Side-chain changes in a minibinder against a NUDIX domain-containing protein

The target was a NUDIX domain-containing protein from Thermoplasmata, possibly one domain of a longer chain, and the binder was a helical minibinder of 85 residues.

Target sequence: MRPFFTIDMEDYDDSDPVLYQPASRGIIWKNGKLALIRSVKYGYYKFPGGGVEEDETLIDALIREIREETGLEVIRTSIHEYGMSKRREKGIWDYVLDQDSYYYICDVSDKTYRQKLTKHEKEAKFILEYADPETAIEANERYLKRDHKVAIDRDTRVLRILAHEH

Starting binder: LSPEELMRLFERELRHIAEIFEHPDLRAKPSQEIRDQVDRVFAGWREIVARRINSVAVLARALREAREAHAAVERGLDEAEAAEQ

Backbone model:
Amino acid sequence: MRPFFTIDMEDYDDSDPVLYQPASRGIIWKNGKLALIRSVKYGYYKFPGGGVEEDETLIDALIREIREETGLEVIRTSIHEYGMSKRREKGIWDYVLDQDSYYYICDVSDKTYRQKLTKHEKEAKFILEYADPETAIEANERYLKRDHKVAIDRDTRVLRILAHEH
Amino acid sequence: LSPEELMRLFERELRHIAEIFEHPDLRAKPSQEIRDQVDRVFAGWREIVARRINSVAVLARALREAREAHAAVERGLDEAEAAEQ
Repeated sequence: MRPFFTIDMEDYDDSDPVLYQPASRGIIWKNGKLALIRSVKYGYYKFPGGGVEEDETLIDALIREIREETGLEVIRTSIHEYGMSKRREKGIWDYVLDQDSYYYICDVSDKTYRQKLTKHEKEAKFILEYADPETAIEANERYLKRDHKVAIDRDTRVLRILAHEH
Repeated sequence: LSPEELMRLFERELRHIAEIFEHPDLRAKPSQEIRDQVDRVFAGWREIVARRINSVAVLARALREAREAHAAVERGLDEAEAAEQ
């Protein structure tokens, strides 16, 4: 899968232990808009997706996370690789967070499910929203001025790539 | 379980705890007692890695303590969420 970019904060000690977190994220176009997760509470957008669990593939994690966060059913045969980002930064307990995020373009069926949000996602009031990349970029740029979170910066960079490609 | 399997499971618990605190705007905060418990678990992991500890007994204890810390974080967040309601 082609690399988009690396975000290396270089804020860690080379001797710190590494905690590797692979993640799968979905790019879903429907009626000319992206299916995104909006935090109603905090005002940012993210691609639906998350960390790969024990004993699952990147594709299984993609399908599971999209269903859990959005209620959407991914059509497995529609999935294709788009690109990946690399992220390295100091974690809050003196470890190196080493995260590879794999982005897949995919389609969804007409079937929908209830969201199965984690406690933190409920607190952030995650909703599925179909939005233009530009709308999501503008919201995220406002958020990042208040609180520069690498995870939101990462997804904003991917949104910019998609917006440039039309 | 082999030392390798125990270490893998231990690091899985650490990833779950870290993921909870990785959310951009975590509003509810665990008590200082829970934060101290998590601090000890991560300090233990750092020592295990630095000293290349490969003892089944040490790793099994570390895993057990990581699971307890993970559960304590989850309960602490449930309690904080309930107090806001």

The target's site combined a largely nonpolar surface (Pro17, Val18, Leu19, Trp93 and Tyr95) with the acidic Asp16, Glu53 and Glu54 and a helix bearing Lys119 and His120. Binder helix 3 covered the nonpolar surface, helix 1 reached the two glutamates, and helices 1, 2 and 4 met the target helix. No binding was measured, and every structure and effect described here was predicted. Each mutant was compared with its parent, the best design up to that point.

1. The Ile20Gln, Phe42Ala and Arg46Ile changes together were predicted to hurt binding severely. In the parent, Ile20 had rested on target His120 and Phe42 on target Trp93 and Tyr95. Arg46 had formed a salt bridge with target Asp16 and a hydrogen bond to the target Asp94 backbone. The mutant could not be placed reliably, plausibly because aromatic packing and charge pairing were removed at once.

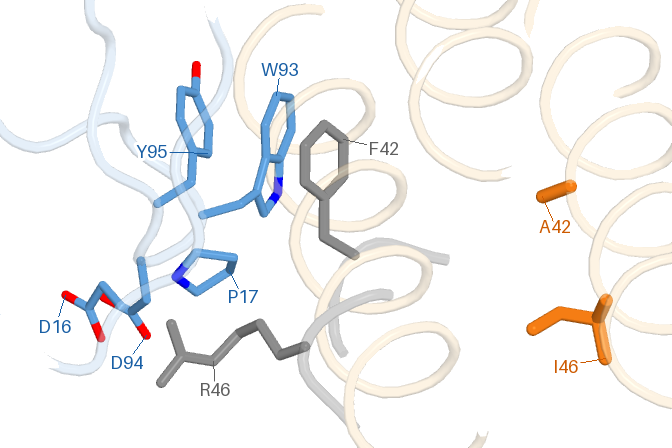
Arg46Ile and Phe42Ala overlaid on the parent's pose, with old side chains gray, new ones orange and target residues, including Asp16 and Trp93, blue. In every panel, a dashed line is a polar contact in that particular model; the text follows the consensus of the predictions, so the two can differ.

2. In simulations, the Glu22Thr, Asp39Met and Arg46His mutant bound far less favorably than the parent. No dependable binding mode emerged. Methionine is a poor substitute for Asp39 in its hydrogen bond to target Trp93, and histidine, shorter than arginine and mostly neutral, probably could not keep the salt bridge.

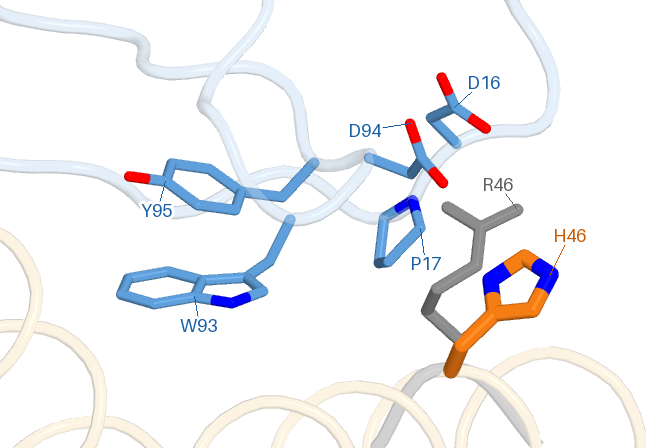
Arg46His overlaid on the parent's pose, beside target Asp16 and Asp94.

3. The binder bearing Glu22Asp, Arg46Thr and Glu74Asp was predicted to engage the target less tightly than the parent. Asp22 gained a salt bridge to target Arg87, but Thr46 kept only its packing against target Pro17, and the shorter Asp74 lost the bridge to target Lys119. The new pairing apparently did not repay these losses.

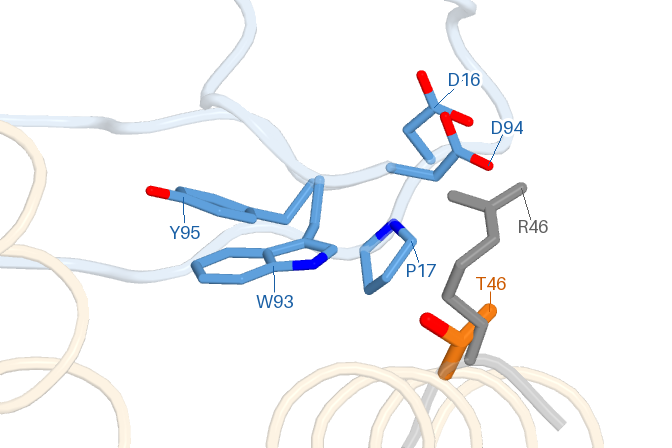
Arg46Thr beside target Asp16, Pro17 and Asp94.

4. With Leu26Asn and Val49Trp, the complex was expected to be more stable. In helix 3, Val49 had met only target Pro17, whereas the broad indole also covered target Asp16. In helix 2, Asn26 largely withdrew from target His120, while neighboring Asp25 gained a salt bridge to target Lys41. Either change could have been responsible, and both were carried forward.

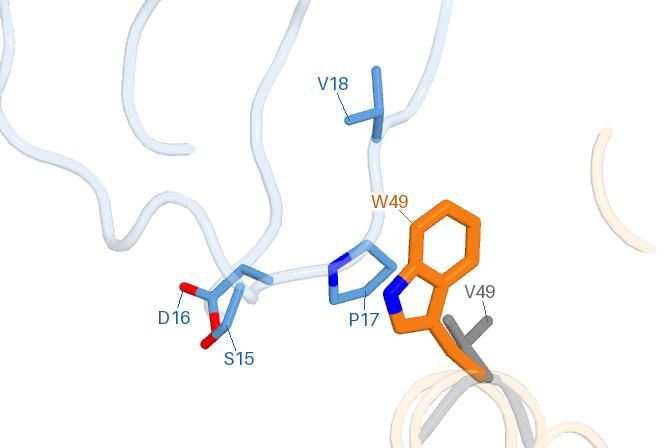
Val49Trp beside target Ser15, Asp16, Pro17 and Val18.

5. For the Glu11Leu mutant, predicted binding improved, and it became the parent. Both side chains at this helix 1 position only grazed target Leu19, so direct contacts explained little, although leucine may have suited that nonpolar neighbor better than a carboxylate. Elsewhere, binder Trp49 gained a hydrogen bond to the target Ser15 backbone.

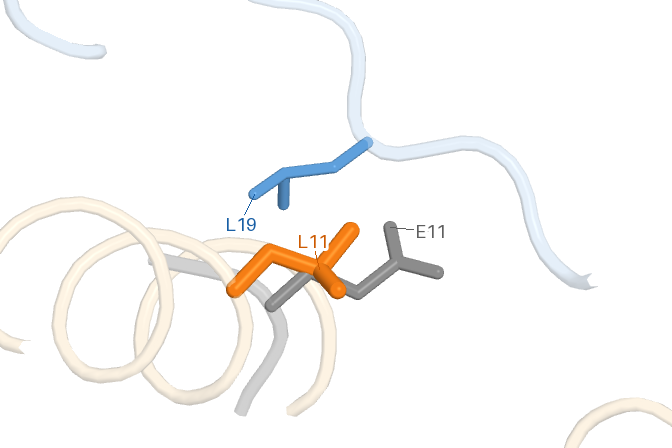
Glu11Leu beside target Leu19.

6. The His23Leu change was predicted to hurt binding. From the loop after helix 1, histidine had hydrogen-bonded to target His120 and Lys149. Leucine still lay against the former but could make neither bond, which probably accounted for the loss in this parent.

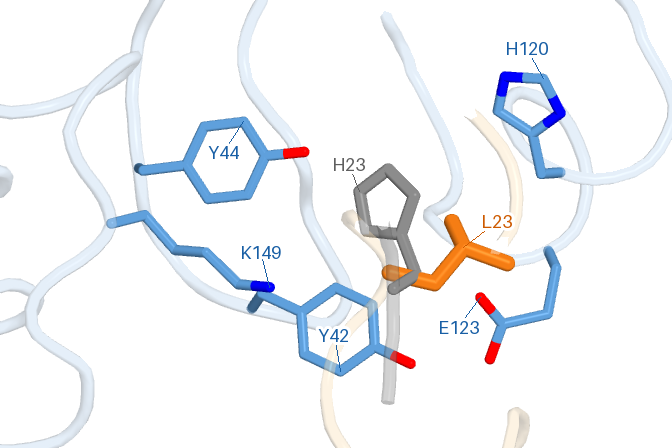
His23Leu beside target Tyr42, His120 and Lys149.

7. In simulations, the Phe21Tyr, Phe42His and Leu77Phe mutant bound far less favorably than the parent, and its placement was uncertain. Both original phenylalanines had lain against target Trp93, while Leu77 had only brushed target Lys119. More polar rings may have suited the target tryptophan poorly, but the effects were not separated.

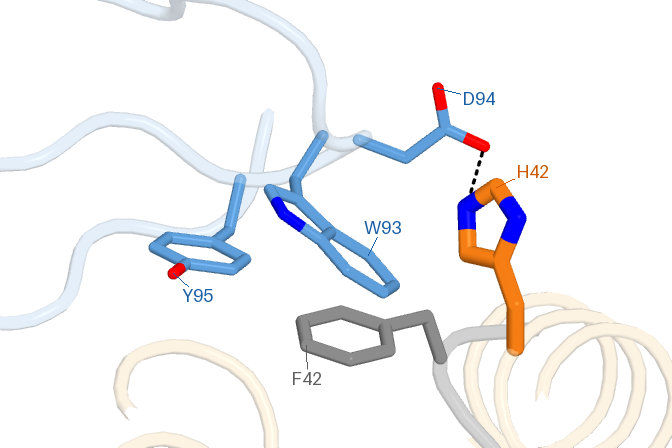
Phe42His beside target Trp93, Asp94 and Tyr95.

8. The binder bearing Arg8His and Arg46Glu was predicted to engage the target much less tightly. Arg8 had leaned on target Glu54, and Arg46 had paired with target Asp16. No trustworthy structure resulted, but a carboxylate at position 46 would probably have been repelled by target Asp16 and Asp94.

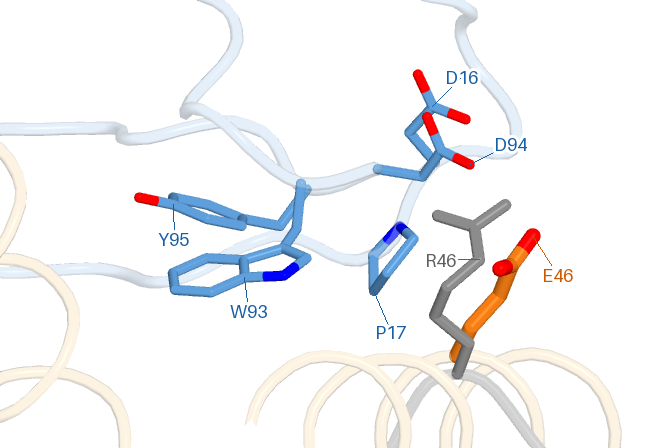
Arg46Glu beside target Asp16 and Asp94.

9. With Leu11Phe, the complex was expected to be less stable. Phenylalanine, like leucine, made only marginal contact with target Leu19, and the contacts did not explain the decline.

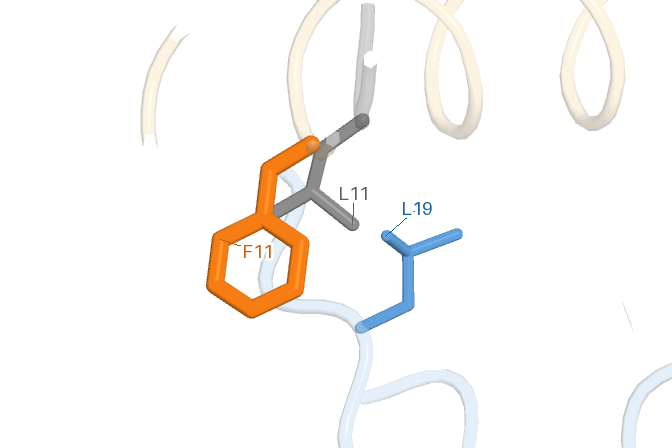
Leu11Phe beside target Leu19.

10. For the Arg8Phe, Asp39Pro and Trp49Tyr mutant, predicted binding deteriorated sharply. Phe8 still met target Glu54, but Pro39 lost the hydrogen bond to target Trp93 and may have distorted helix 3. Tyr49 touched only target Pro17, where tryptophan had spanned target Ser15 to Val18.

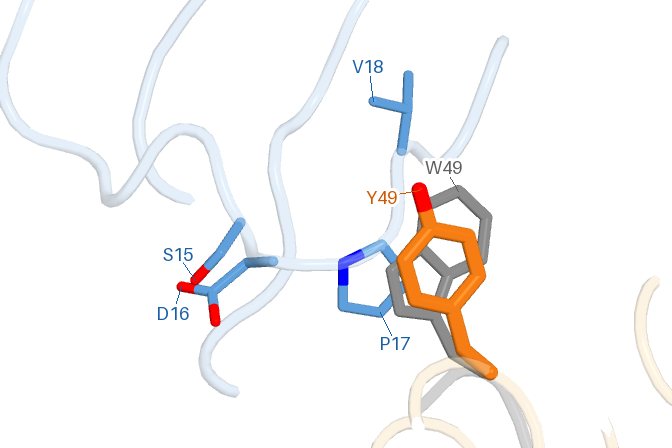
Trp49Tyr beside target Ser15 to Val18.

11. The Phe21Leu, His23Leu and Pro30Leu changes together were predicted to help binding, and all were carried forward. Leu21 kept the contact with target Trp93, and Leu23 exchanged histidine's hydrogen bonds for wider packing across target Tyr42, His120 and Glu123. Position 30, in a loop, made no lasting contact before or after. The binder's Glu19 also gained a backbone hydrogen bond with target His120. Since His23Leu alone had been unfavorable, its companions may have reseated the loop or simply outweighed its cost.

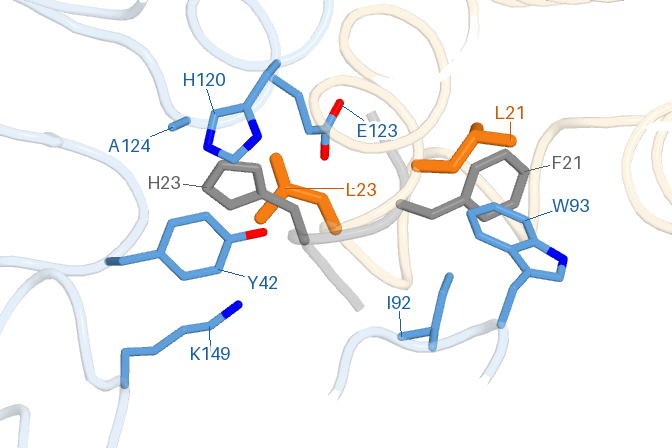
His23Leu and Phe21Leu beside target Tyr42, Trp93, His120 and Glu123.

12. In simulations, the Arg15Ser and Arg46Trp mutant bound far less favorably than the new parent. In helix 1, Arg15 had covered target Leu19 and hydrogen-bonded to target Gln21 and the Tyr20 backbone, whereas serine scarcely reached this stretch. Trp46 packed broadly and bonded to the target Trp93 backbone, but could form no salt bridge. Added bulk apparently did not replace the arginines' polar interactions.

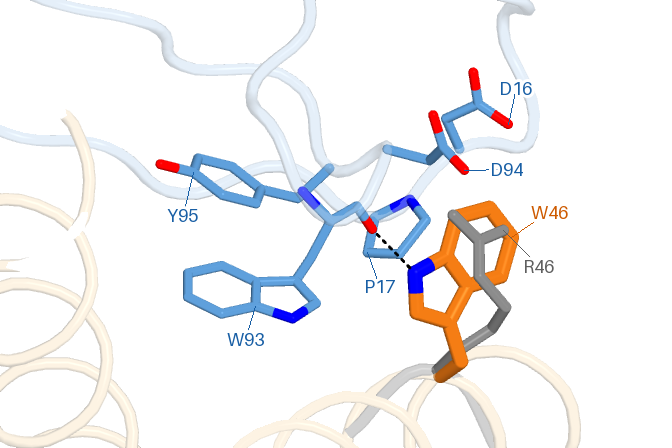
Arg46Trp beside target Asp16, Pro17, Trp93 and Asp94.

13. The binder bearing Glu19Gly and Trp49Val was predicted to engage the target less tightly. Gly19 lost hydrogen bonds to target Thr118 and His120 and may have loosened helix 1. Val49 again reached only target Pro17, which supported, without proving, a benefit from the larger indole.

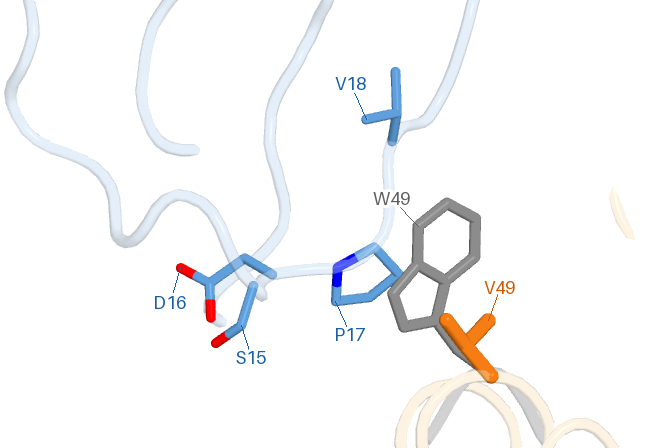
Trp49Val beside target Ser15 to Val18.

14. With Arg12His, the complex was expected to be less stable. Arginine had formed a salt bridge from helix 1 to target Glu53. Histidine hydrogen-bonded to that residue and touched target Glu54, but the acidic loop seemingly preferred a full positive charge.

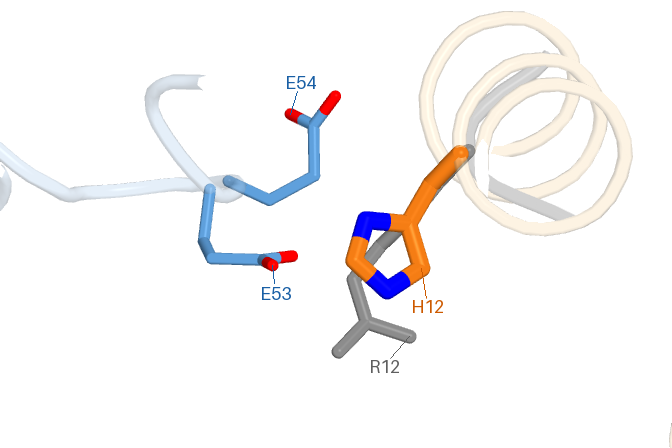
Arg12His beside target Glu53 and Glu54.

15. For the Leu23Asp mutant, predicted binding remained about the same, and the parent was retained. Aspartate traded leucine's packing for a hydrogen bond to target Tyr42 and sat near the like charge of target Glu123. Gains and costs may have roughly cancelled.

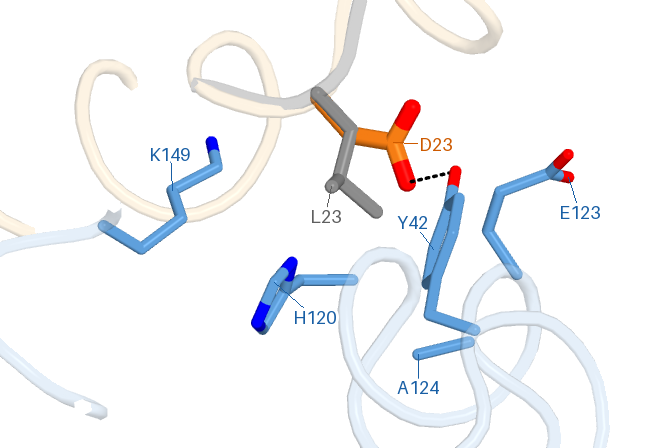
Leu23Asp beside target Tyr42, His120 and Glu123.

16. The Leu23Phe change was predicted to hurt binding. The ring met target Tyr42 and His120 but no longer Glu123, and binder residues 19, 20 and 22 lost contacts with the target helix. Its bulk may have displaced the end of helix 1, although aspartate had shared some of those losses without penalty.

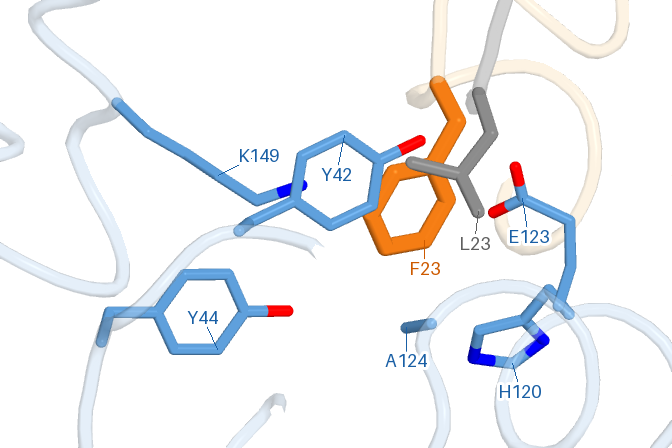
Leu23Phe beside target Tyr42, His120 and Glu123.

17. In simulations, the Leu11Trp and Phe42Tyr mutant bound far less favorably than the parent. Both positions kept their partners, while Trp11 also reached target Tyr95 and Tyr42 added hydrogen bonds to target Asp94 and the Tyr95 backbone. These gains did not explain the result. Binder Arg15 lost its bond to target Tyr20, suggesting that the larger side chains had shifted helix 1.

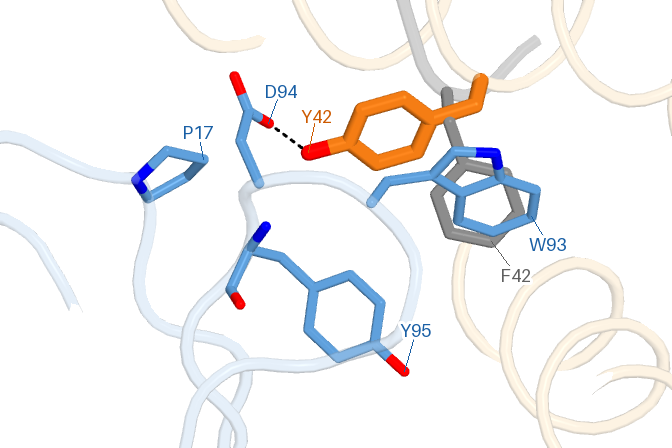
Phe42Tyr beside target Trp93, Asp94 and Tyr95.

18. The binder bearing Leu21Ile and Lys29Arg was predicted to engage the target much less tightly. Ile21 still met target Trp93, but Arg29 in helix 2 lost lysine's salt bridge to target Glu123. Helix 1 also lost contacts with target Lys119 and His120. Both changes conserved chemical character, so side-chain shape probably mattered.

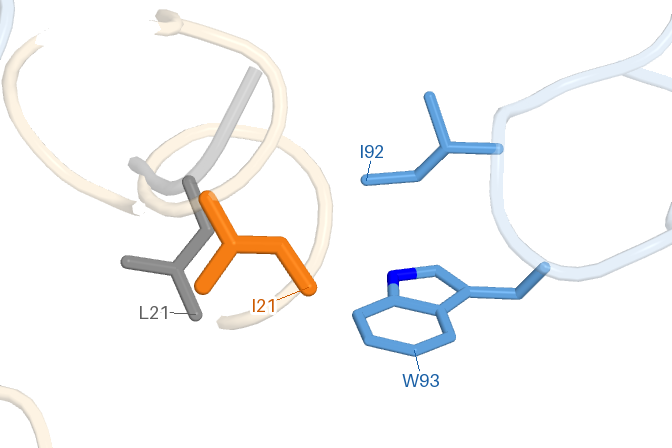
Leu21Ile beside target Ile92 and Trp93.

The best design was mutant 11, which carried Glu11Leu, Phe21Leu, His23Leu, Leu26Asn, Pro30Leu and Val49Trp. It was predicted to bind far better than the starting binder, with a confidently modelled interface.

Final binder: LSPEELMRLFLRELRHIAEILELPDNRAKLSQEIRDQVDRVFAGWREIWARRINSVAVLARALREAREAHAAVERGLDEAEAAEQ

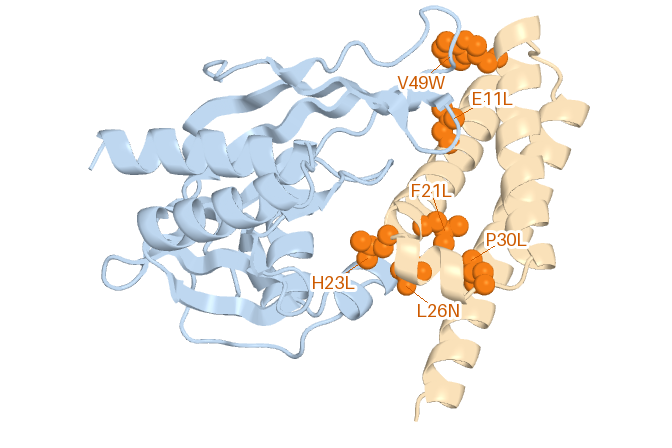
The final complex, with the target pale blue, the binder pale orange and side chains differing from the start as orange spheres.

Overall, the predictions favored a helix 3 that laid Val38, Phe42, Trp45 and Trp49 across the target's nonpolar surface, with Asp39 bonded to target Trp93 and Arg46 paired with target Asp16. Every mutant that replaced Asp39, Phe42, Arg46 or Trp49 fared worse, although none of these was changed alone. On helix 1, they favored leucine over glutamate or phenylalanine at position 11, a positive charge at 12 and, less certainly, long hydrogen-bonding side chains at 15 and 19 and leucine at 21.

Near the target helix, binder position 23 accepted leucine or aspartate in the final background, while Lys29 paired with target Glu123, and Glu74 and Asp78 with target Lys119. The predictions argued against removing positive charge opposite the target's acidic residues, placing proline or glycine in the contacting helices, and adding aromatic bulk at positions 11 and 23.